The starting design is a 120-residue nanobody directed against a cupin from Chloroflexota. Residues are numbered sequentially along each chain, without an antibody numbering scheme.

Target: MPAEAVHTRHQPGTSRPTDDALETLIRAEGVEPHWWSNTGGDRYQLHQHSYHKVLYCAAGSVTFQLPGSGEQILLRPGDRLDLPPGIGHTAFVGRDGVRCVEGWVP

Starting nanobody: EVQLVESGGGLVQPGGSLRLSCTTSTSLSSFLAFGWYRQAPGKQRELVASIFRSGATYYADSMKGRFTISRDNARNTVFLEMNNLTTEDTAVYYCNADDPPFGLREYYYWGQGTQVTVSS

Predicted complex (target, then binder):
């Protein structure tokens, strides 16, 4: 049924995981981890991608905005965000920057 | 530098079929995924289907069973086969290519679009 289709999902973490733990979580999705970081205050324009992105925040913070729903989703260390294929979003990096790891799920 | 060119659109009667093509200027294997999107007048662009480098596919729920995405690496071409078309499928169809993303710096490329018009 459609309920098992990928949809936007924010999963707050309960503790700050290690980098190795986050990589294990990404590999459990059957994909490889890809790390990135941004300087505080960085902004990214509205875009979308044709894959399901699984994203974990490892340090700092970033806020995602979903114009379609009006949602704003703050990611702090340990938090997970799932972005379905085709979903438009923007992002704003918190004052202290952000470091994240993601996987690209078919 | 990367160019995507859509073709195969046109006028078709309800119940008809079309095959769209998206030809790239570079090898298809250079991209993580390709997507077909559509935009009807007054509506937001929506993802119809996508295909990964691995061959894995995704279809929006409303297109399942009617549309098929495929790729031909030798011809640098991605296809969208559309069957049982209705007037609600009338839209400009766009091909999109995603490079492997690098953080918030995602590189993606769009074609100029090809019109599909379904009317009697």
């Amino acid at each position: 049924m459609p309920a098992e289709a990928v949809h936007t999902r924010h999963q707050p973490g309960t503790s700050r995981p290690t980098d190795d733990a986050l990589e294990t979580l990404i590999r459990a999705e059957g994909v490889e981890p890809h790390w990135w970081s941004n300087t505080g205050g960085d902004r990214y324009q509205l875009h979308q991608h044709s894959y399901h992105k699984v994203l974990y925040c490892a340090a700092g913070s970033v806020t995602f905005q979903l114009p379609g729903s009006g949602e704003q989703i703050l990611l702090r260390p340990g938090d997970r965000l799932d972005l379905p294929p085709g979903i438009g979003h923007t992002a704003f990096v918190g004052r202290d920057g952000v470091r994240c790891v993601e996987g690209w799920v078919p | 530098e990367v160019q995507l060119v859509e073709s195969g659109g046109g006028l078709v009667q309800p119940g008809g079929s079309l095959r769209l093509s998206c030809t790239t200027s570079t090898s298809l294997s250079s991209f993580l995924a390709f997507g077909w999107y559509r935009q009807a007048p007054g509506k937001q662009r929506e993802l119809v289907a996508s295909i990964f480098r691995s061959g894995a596919t995704y279809y929006a729920d409303s297109m399942k069973g009617r549309f098929t995405i495929s790729r031909d690496n030798a011809r640098n071409t991605v296809f969208l086969e559309m069957n049982n078309l209705t007037t609600e499928d009338t839209a400009v169809y766009y091909c999109n290519a995603d490079d492997p993303p690098f953080g918030l710096r995602e590189y993606y490329y769009w074609g100029q679009g090809t019109q599909v018009t379904v009317s009697s």

The nanobody meets the target with all three CDRs and part of its framework. Binder Tyr37, Ser50, Asn96 and Asp98 hydrogen-bond to Ser50 in a target loop. Binder Leu32, Pro100 and Pro101 lie against target Trp104, while Leu104 of CDR3 rests among target Trp36, Asn38, Tyr44 and Ala91. Binder Leu47 and Tyr58 cover target Pro85.

All structures and binding outcomes here are computed, and none has been measured. Each variant is built on, and compared with, the best design so far, called the incumbent. Mutations always refer to the binder.

The Tyr58Val/Leu104Tyr variant shows poorer predicted binding. It yields no reliable model of the complex, so its contacts are unknown. Valine offers target Pro85 less surface than the CDR2 tyrosine does, and a tyrosine may be too large for the site Leu104 occupies. Either mutation could be responsible.

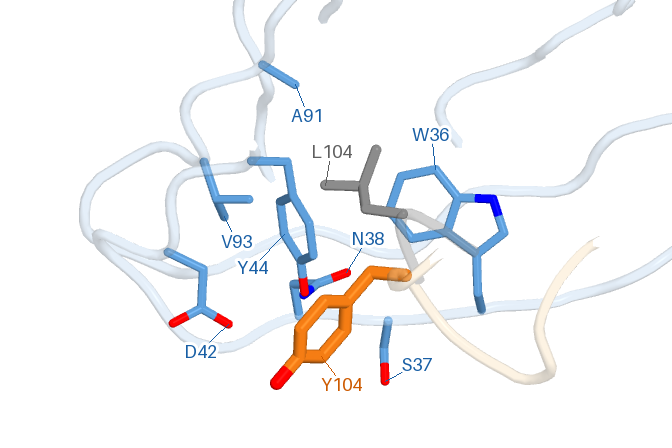
Leu104Tyr, laid onto the earlier pose near target Trp36, Asn38, Tyr44 and Ala91, with the old side chain gray, the new one orange and target residues blue. Dashes in these pictures mark polar contacts in a single prediction; a bond that most other predictions lack is treated as absent in the text.

Tyr58Phe with Asn96Tyr is flagged for a possible loss of predicted affinity. Again the placement is uncertain. Phenylalanine retains the ring that meets target Pro85, whereas tyrosine replaces a small CDR3 amide bonded to target Ser50. The latter looks more disruptive, but the pair cannot be separated.

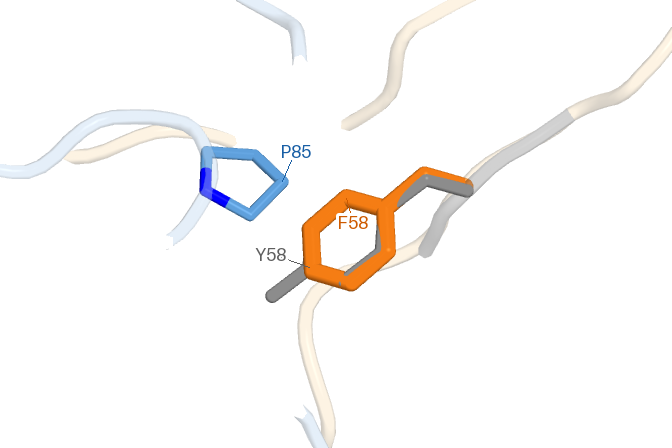
Tyr58Phe, laid onto the earlier pose beside target Pro85.

The Leu32Met/Pro100Ser substitutions reduce predicted affinity. Both original residues touch target Trp104, and Leu32 of CDR1 also meets target Tyr51. The replacements are more flexible and may fit these rings less well, though no dependable structure emerges to show it.

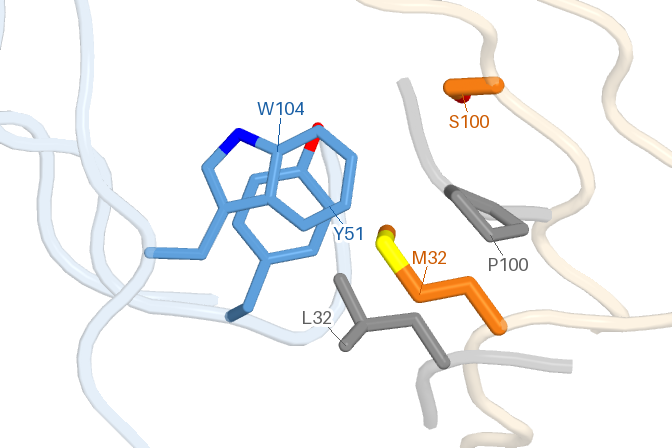
Leu32Met and Pro100Ser with target Tyr51 and Trp104.

When Ser50Pro and Asp98Gly are introduced, the complex is predicted to be weaker. Its geometry is left unresolved. Binder Ser50 in CDR2 and Asp98 in CDR3 both hydrogen-bond to the backbone of target Ser50, and neither proline nor glycine has a side chain that can do so.

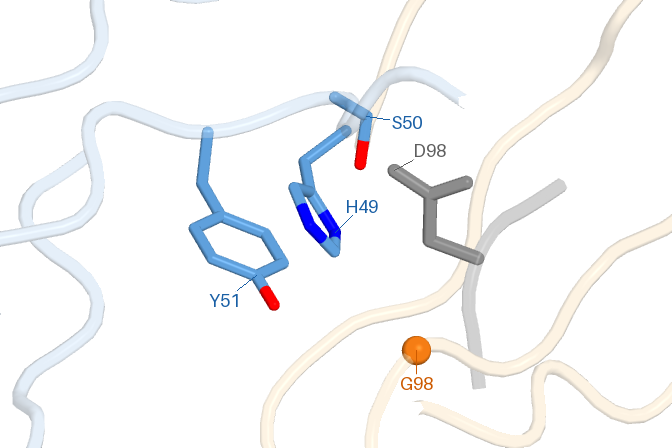
Asp98Gly with target His49, Ser50 and Tyr51.

For Glu106Ala, predicted affinity hardly departs from that of the incumbent. This CDR3 glutamate hydrogen-bonds to target His47 and forms a salt bridge with target Lys53, while alanine only grazes target His47 and His49. The glutamate also lies near the like charge of target Glu102, so repulsion may offset its favorable contacts. The starting design remains the incumbent.

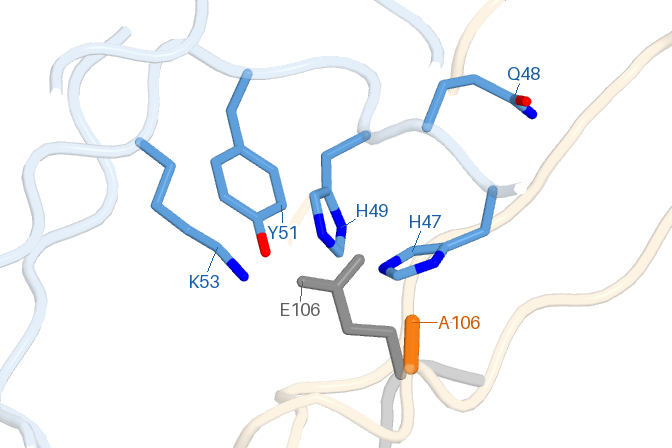
Glu106Ala with target His47, His49 and Lys53.

Gly35Asp with Asp98Ser moves predicted binding downward. No trustworthy pose results. The first mutation puts a charged side chain where a CDR1 glycine just brushes target Ser50, and the second shortens a hydrogen-bonding partner of that same serine. Crowding, lost bonds or both could be the cause.

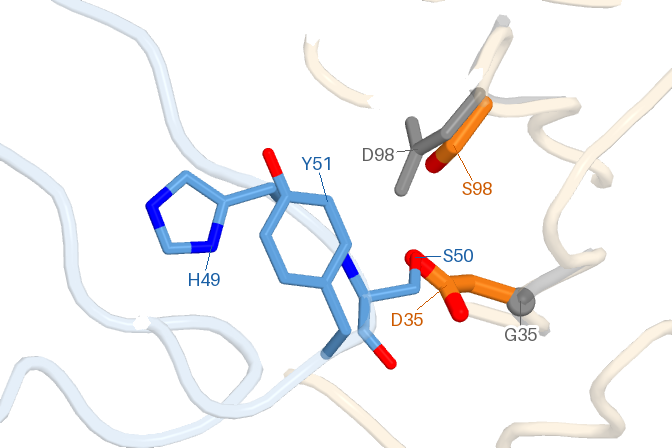
Gly35Asp and Asp98Ser, laid onto the earlier pose near target His49, Ser50 and Tyr51.

The Pro101Val/Tyr108Gln variant shows better predicted binding. In CDR3, Val101 gives up the proline's contact with target Trp104 and finds no lasting replacement. Gln108 exchanges the tyrosine's packing on target His47 for a hydrogen bond to the backbone of target Gln48. That bond may help, as may a change in loop shape. Both mutations enter the incumbent.

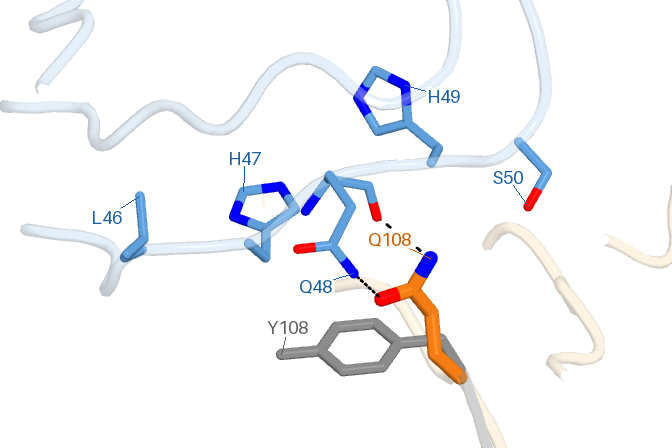
Tyr108Gln with target His47, Gln48 and His49.

Phe102Pro is flagged for a large gain in predicted affinity. The phenylalanine scarcely reaches target Trp36, whereas proline nestles against target His34, Trp36 and Trp104. The backbone of neighboring binder Gly103 also gains a hydrogen bond to target Lys53. Proline stacks well on aromatic rings and restricts the backbone, so it probably both fills this site and shapes CDR3. It is carried forward.

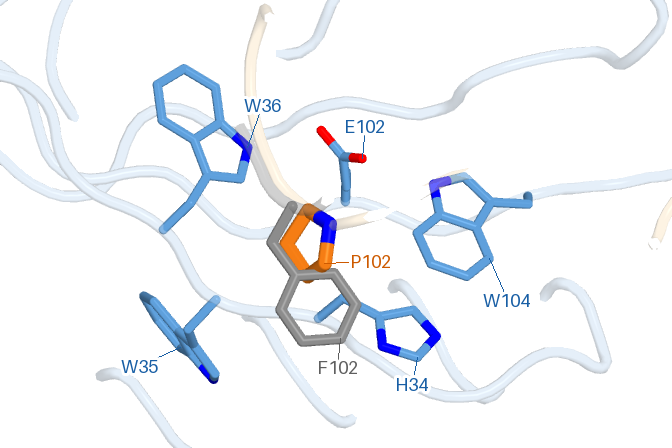
Phe102Pro with target His34, Trp36 and Trp104.

The Leu32Tyr/Glu106Thr substitutions enhance predicted affinity. Tyr32 preserves the packing on target Tyr51 and Trp104 and adds a hydrogen bond to that tryptophan's backbone. Thr106 rests on target His47, as the glutamate does by this stage. Elsewhere, binder Phe52 gains contact with target Ser50, and binder Gln108 bonds to the side chain of target Gln48. The tyrosine's bond is a plausible contributor, although neither mutation is tested alone. Both are retained.

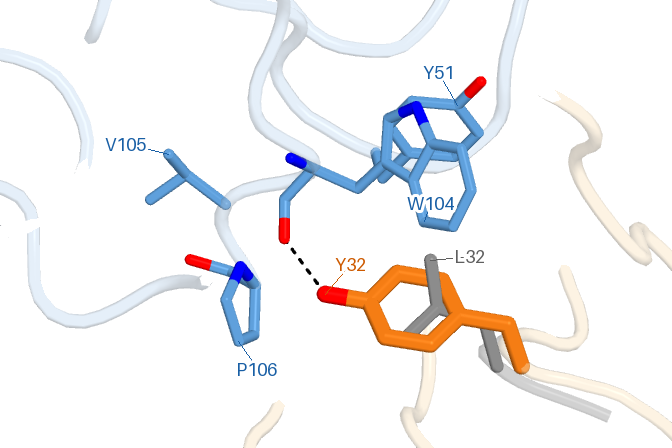
Leu32Tyr with target Tyr51 and Trp104.

When Pro100Ser is introduced by itself, the modelled complex is much weaker. Serine still touches target Tyr51 and Trp104 and even adds a hydrogen bond to the tyrosine, so the contacts alone do not explain the loss. Proline's rigidity and nonpolar ring probably matter more than the extra bond.

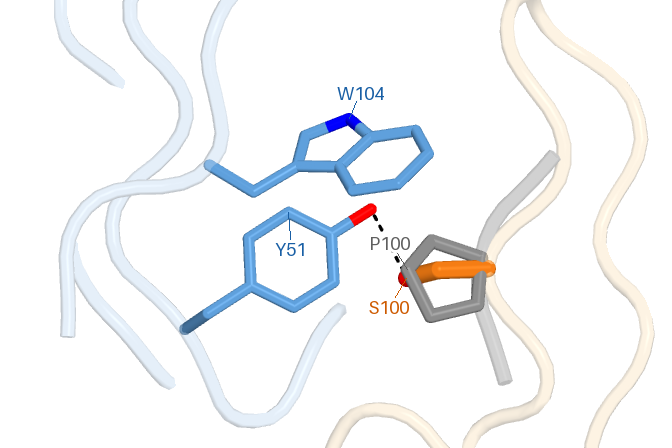
Pro100Ser with target Tyr51 and Trp104.

For Tyr58Leu with Leu104Arg, predicted affinity falls far below that of the incumbent. Leu58 still meets target Pro85. Of the contacts Leu104 makes with target Trp36, Tyr44, Phe64 and Ala91, however, arginine keeps only Tyr44. Binder Arg105 also leaves that tyrosine, and packing between the two Ser50 residues is lost. A charged group in a hydrophobic pocket is the likelier cause, though the leucine may contribute.

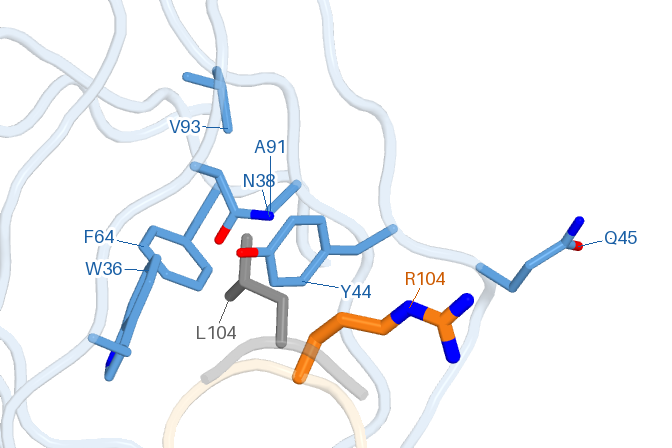
Leu104Arg with target Trp36, Tyr44, Phe64 and Ala91.

Asp98Asn sends predicted binding sharply downward. Asparagine keeps the bond to the backbone of target Ser50 and the contact with target Tyr51. Yet the two Ser50 residues no longer pack together, and binder Gln108 loses its bond to the side chain of target Gln48. These shifts seem small for such a loss, which suggests that the aspartate's charge, or its two acceptor oxygens, matters here.

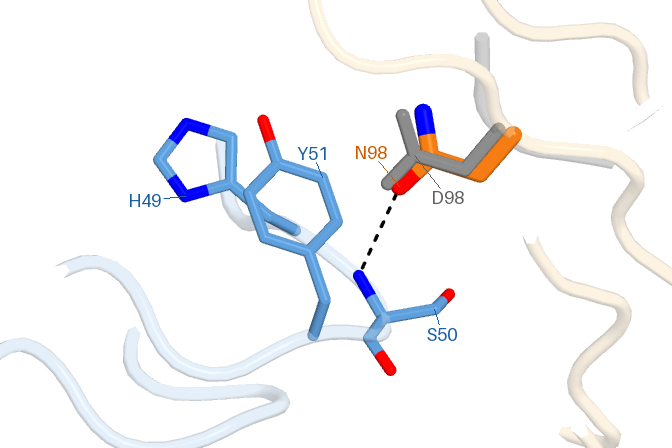
Asp98Asn with target His49, Ser50 and Tyr51.

The Tyr58Asn/Asp98Glu variant shows poorer predicted binding. Asn58 makes only glancing contact with target Pro85. Glu98 keeps the bond to the backbone of target Ser50 and adds one to target His49, but binder Asn96 loses its bond to that serine. Both reduced packing and a disturbed polar network could contribute.

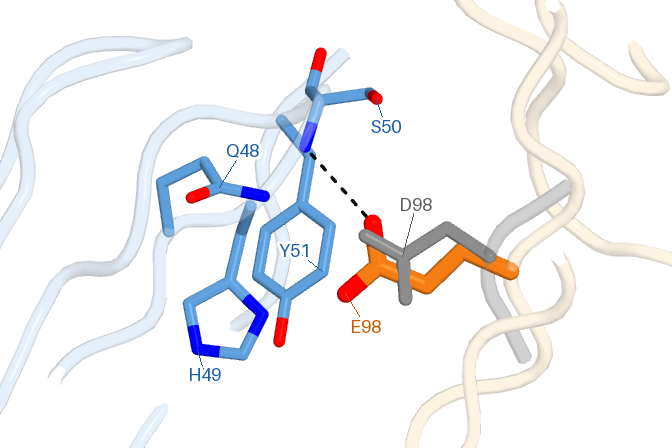
Asp98Glu with target His49, Ser50 and Tyr51.

Tyr32Ala with Phe52Tyr is flagged for a large loss of predicted affinity. Alanine forfeits the packing on target Tyr51 and Trp104, along with the backbone hydrogen bond. In CDR2, Tyr52 keeps target Tyr51 and Pro106 but trades target Ser50 for Pro85. Binder Ala33 gains contact with target Ser50 and Tyr51, while binder Ser50 loses its packing. Removing the ring at position 32 is the more obvious explanation, but it is not isolated.

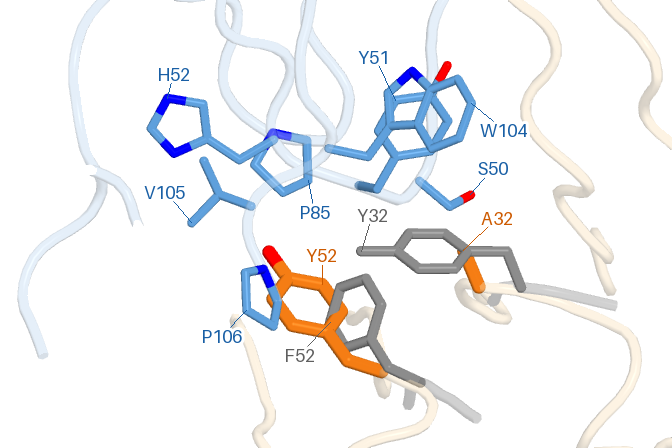
Tyr32Ala and Phe52Tyr with target Ser50, Tyr51, Pro85, Trp104 and Pro106.

The Asp98Glu substitution on its own reduces predicted affinity. Glutamate hydrogen-bonds to both the backbone and side chain of target Ser50, but binder Tyr37 and Asn96 lose their bonds to that residue, and binder Ser50 its packing. Charge is evidently not enough: the extra methylene seems to disturb the neighbors.

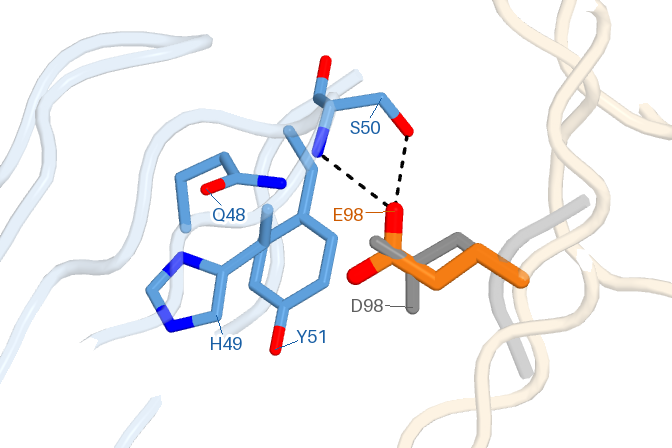
Asp98Glu with target Gln48, His49, Ser50 and Tyr51.

When Phe52Val is introduced, the complex is predicted to be tighter. Valine keeps only target Pro106, relinquishing target Ser50 and Tyr51. Binder Ala33 takes over those contacts, and binder Ala56 regains target Pro106. The smaller side chain may let CDR1 and CDR2 settle closer. Ala33 makes the same contacts in the Tyr32Ala/Phe52Tyr variant, so they cannot be sufficient by themselves. This variant becomes the incumbent.

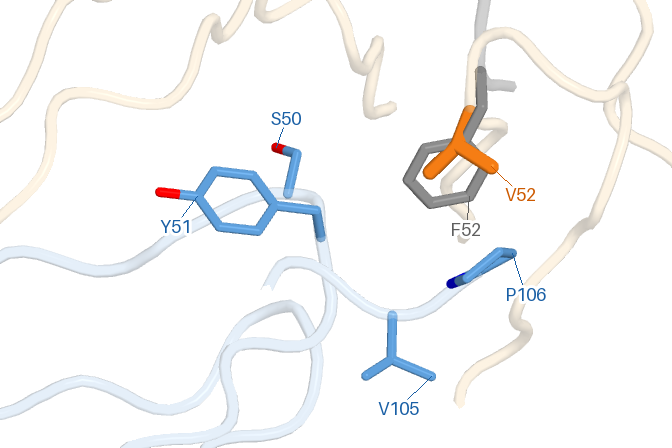
Phe52Val with target Ser50, Tyr51 and Pro106.

The best design overall thus carries Leu32Tyr, Phe52Val, Pro101Val, Phe102Pro, Glu106Thr and Tyr108Gln. It is predicted to bind far better than the start, with a confidently modelled interface.

Final nanobody: EVQLVESGGGLVQPGGSLRLSCTTSTSLSSFYAFGWYRQAPGKQRELVASIVRSGATYYADSMKGRFTISRDNARNTVFLEMNNLTTEDTAVYYCNADDPVPGLRTYQYWGQGTQVTVSS

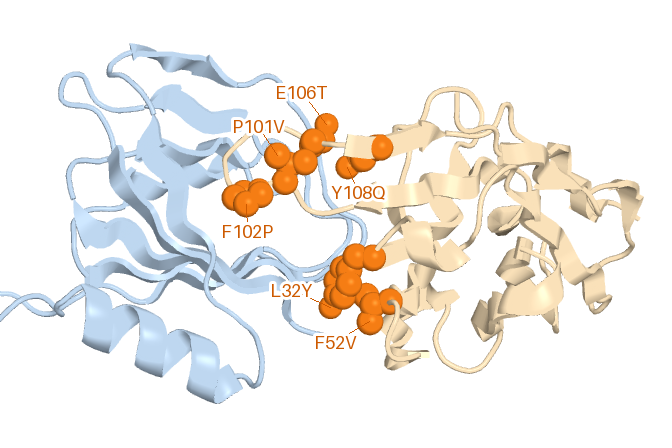
The whole final complex, with the target pale blue, the binder pale orange and side chains that differ from the start as orange spheres.

Against this cupin, the predictions favor a compact polar network around target Ser50, supplied by binder Tyr37, Ser50, Asn96 and Asp98. Position 98 needs both the length and the charge of aspartate, since even asparagine and glutamate fare worse. On the aromatic surface of target His34, Trp36, Tyr51 and Trp104, they favor prolines at binder positions 100 and 102 and, less certainly, a tyrosine at 32 that also bonds to the target backbone.

Evidence from paired mutations supports keeping Leu104 in the hydrophobic pocket, Tyr58 over target Pro85, and Gln108 beside target Gln48. Binder position 52 does better with valine than with phenylalanine, and 106 needs no charge. The changes to avoid are disturbing the network around target Ser50, trading Pro100 for a polar residue and, probably, putting bulk or charge at binder position 104.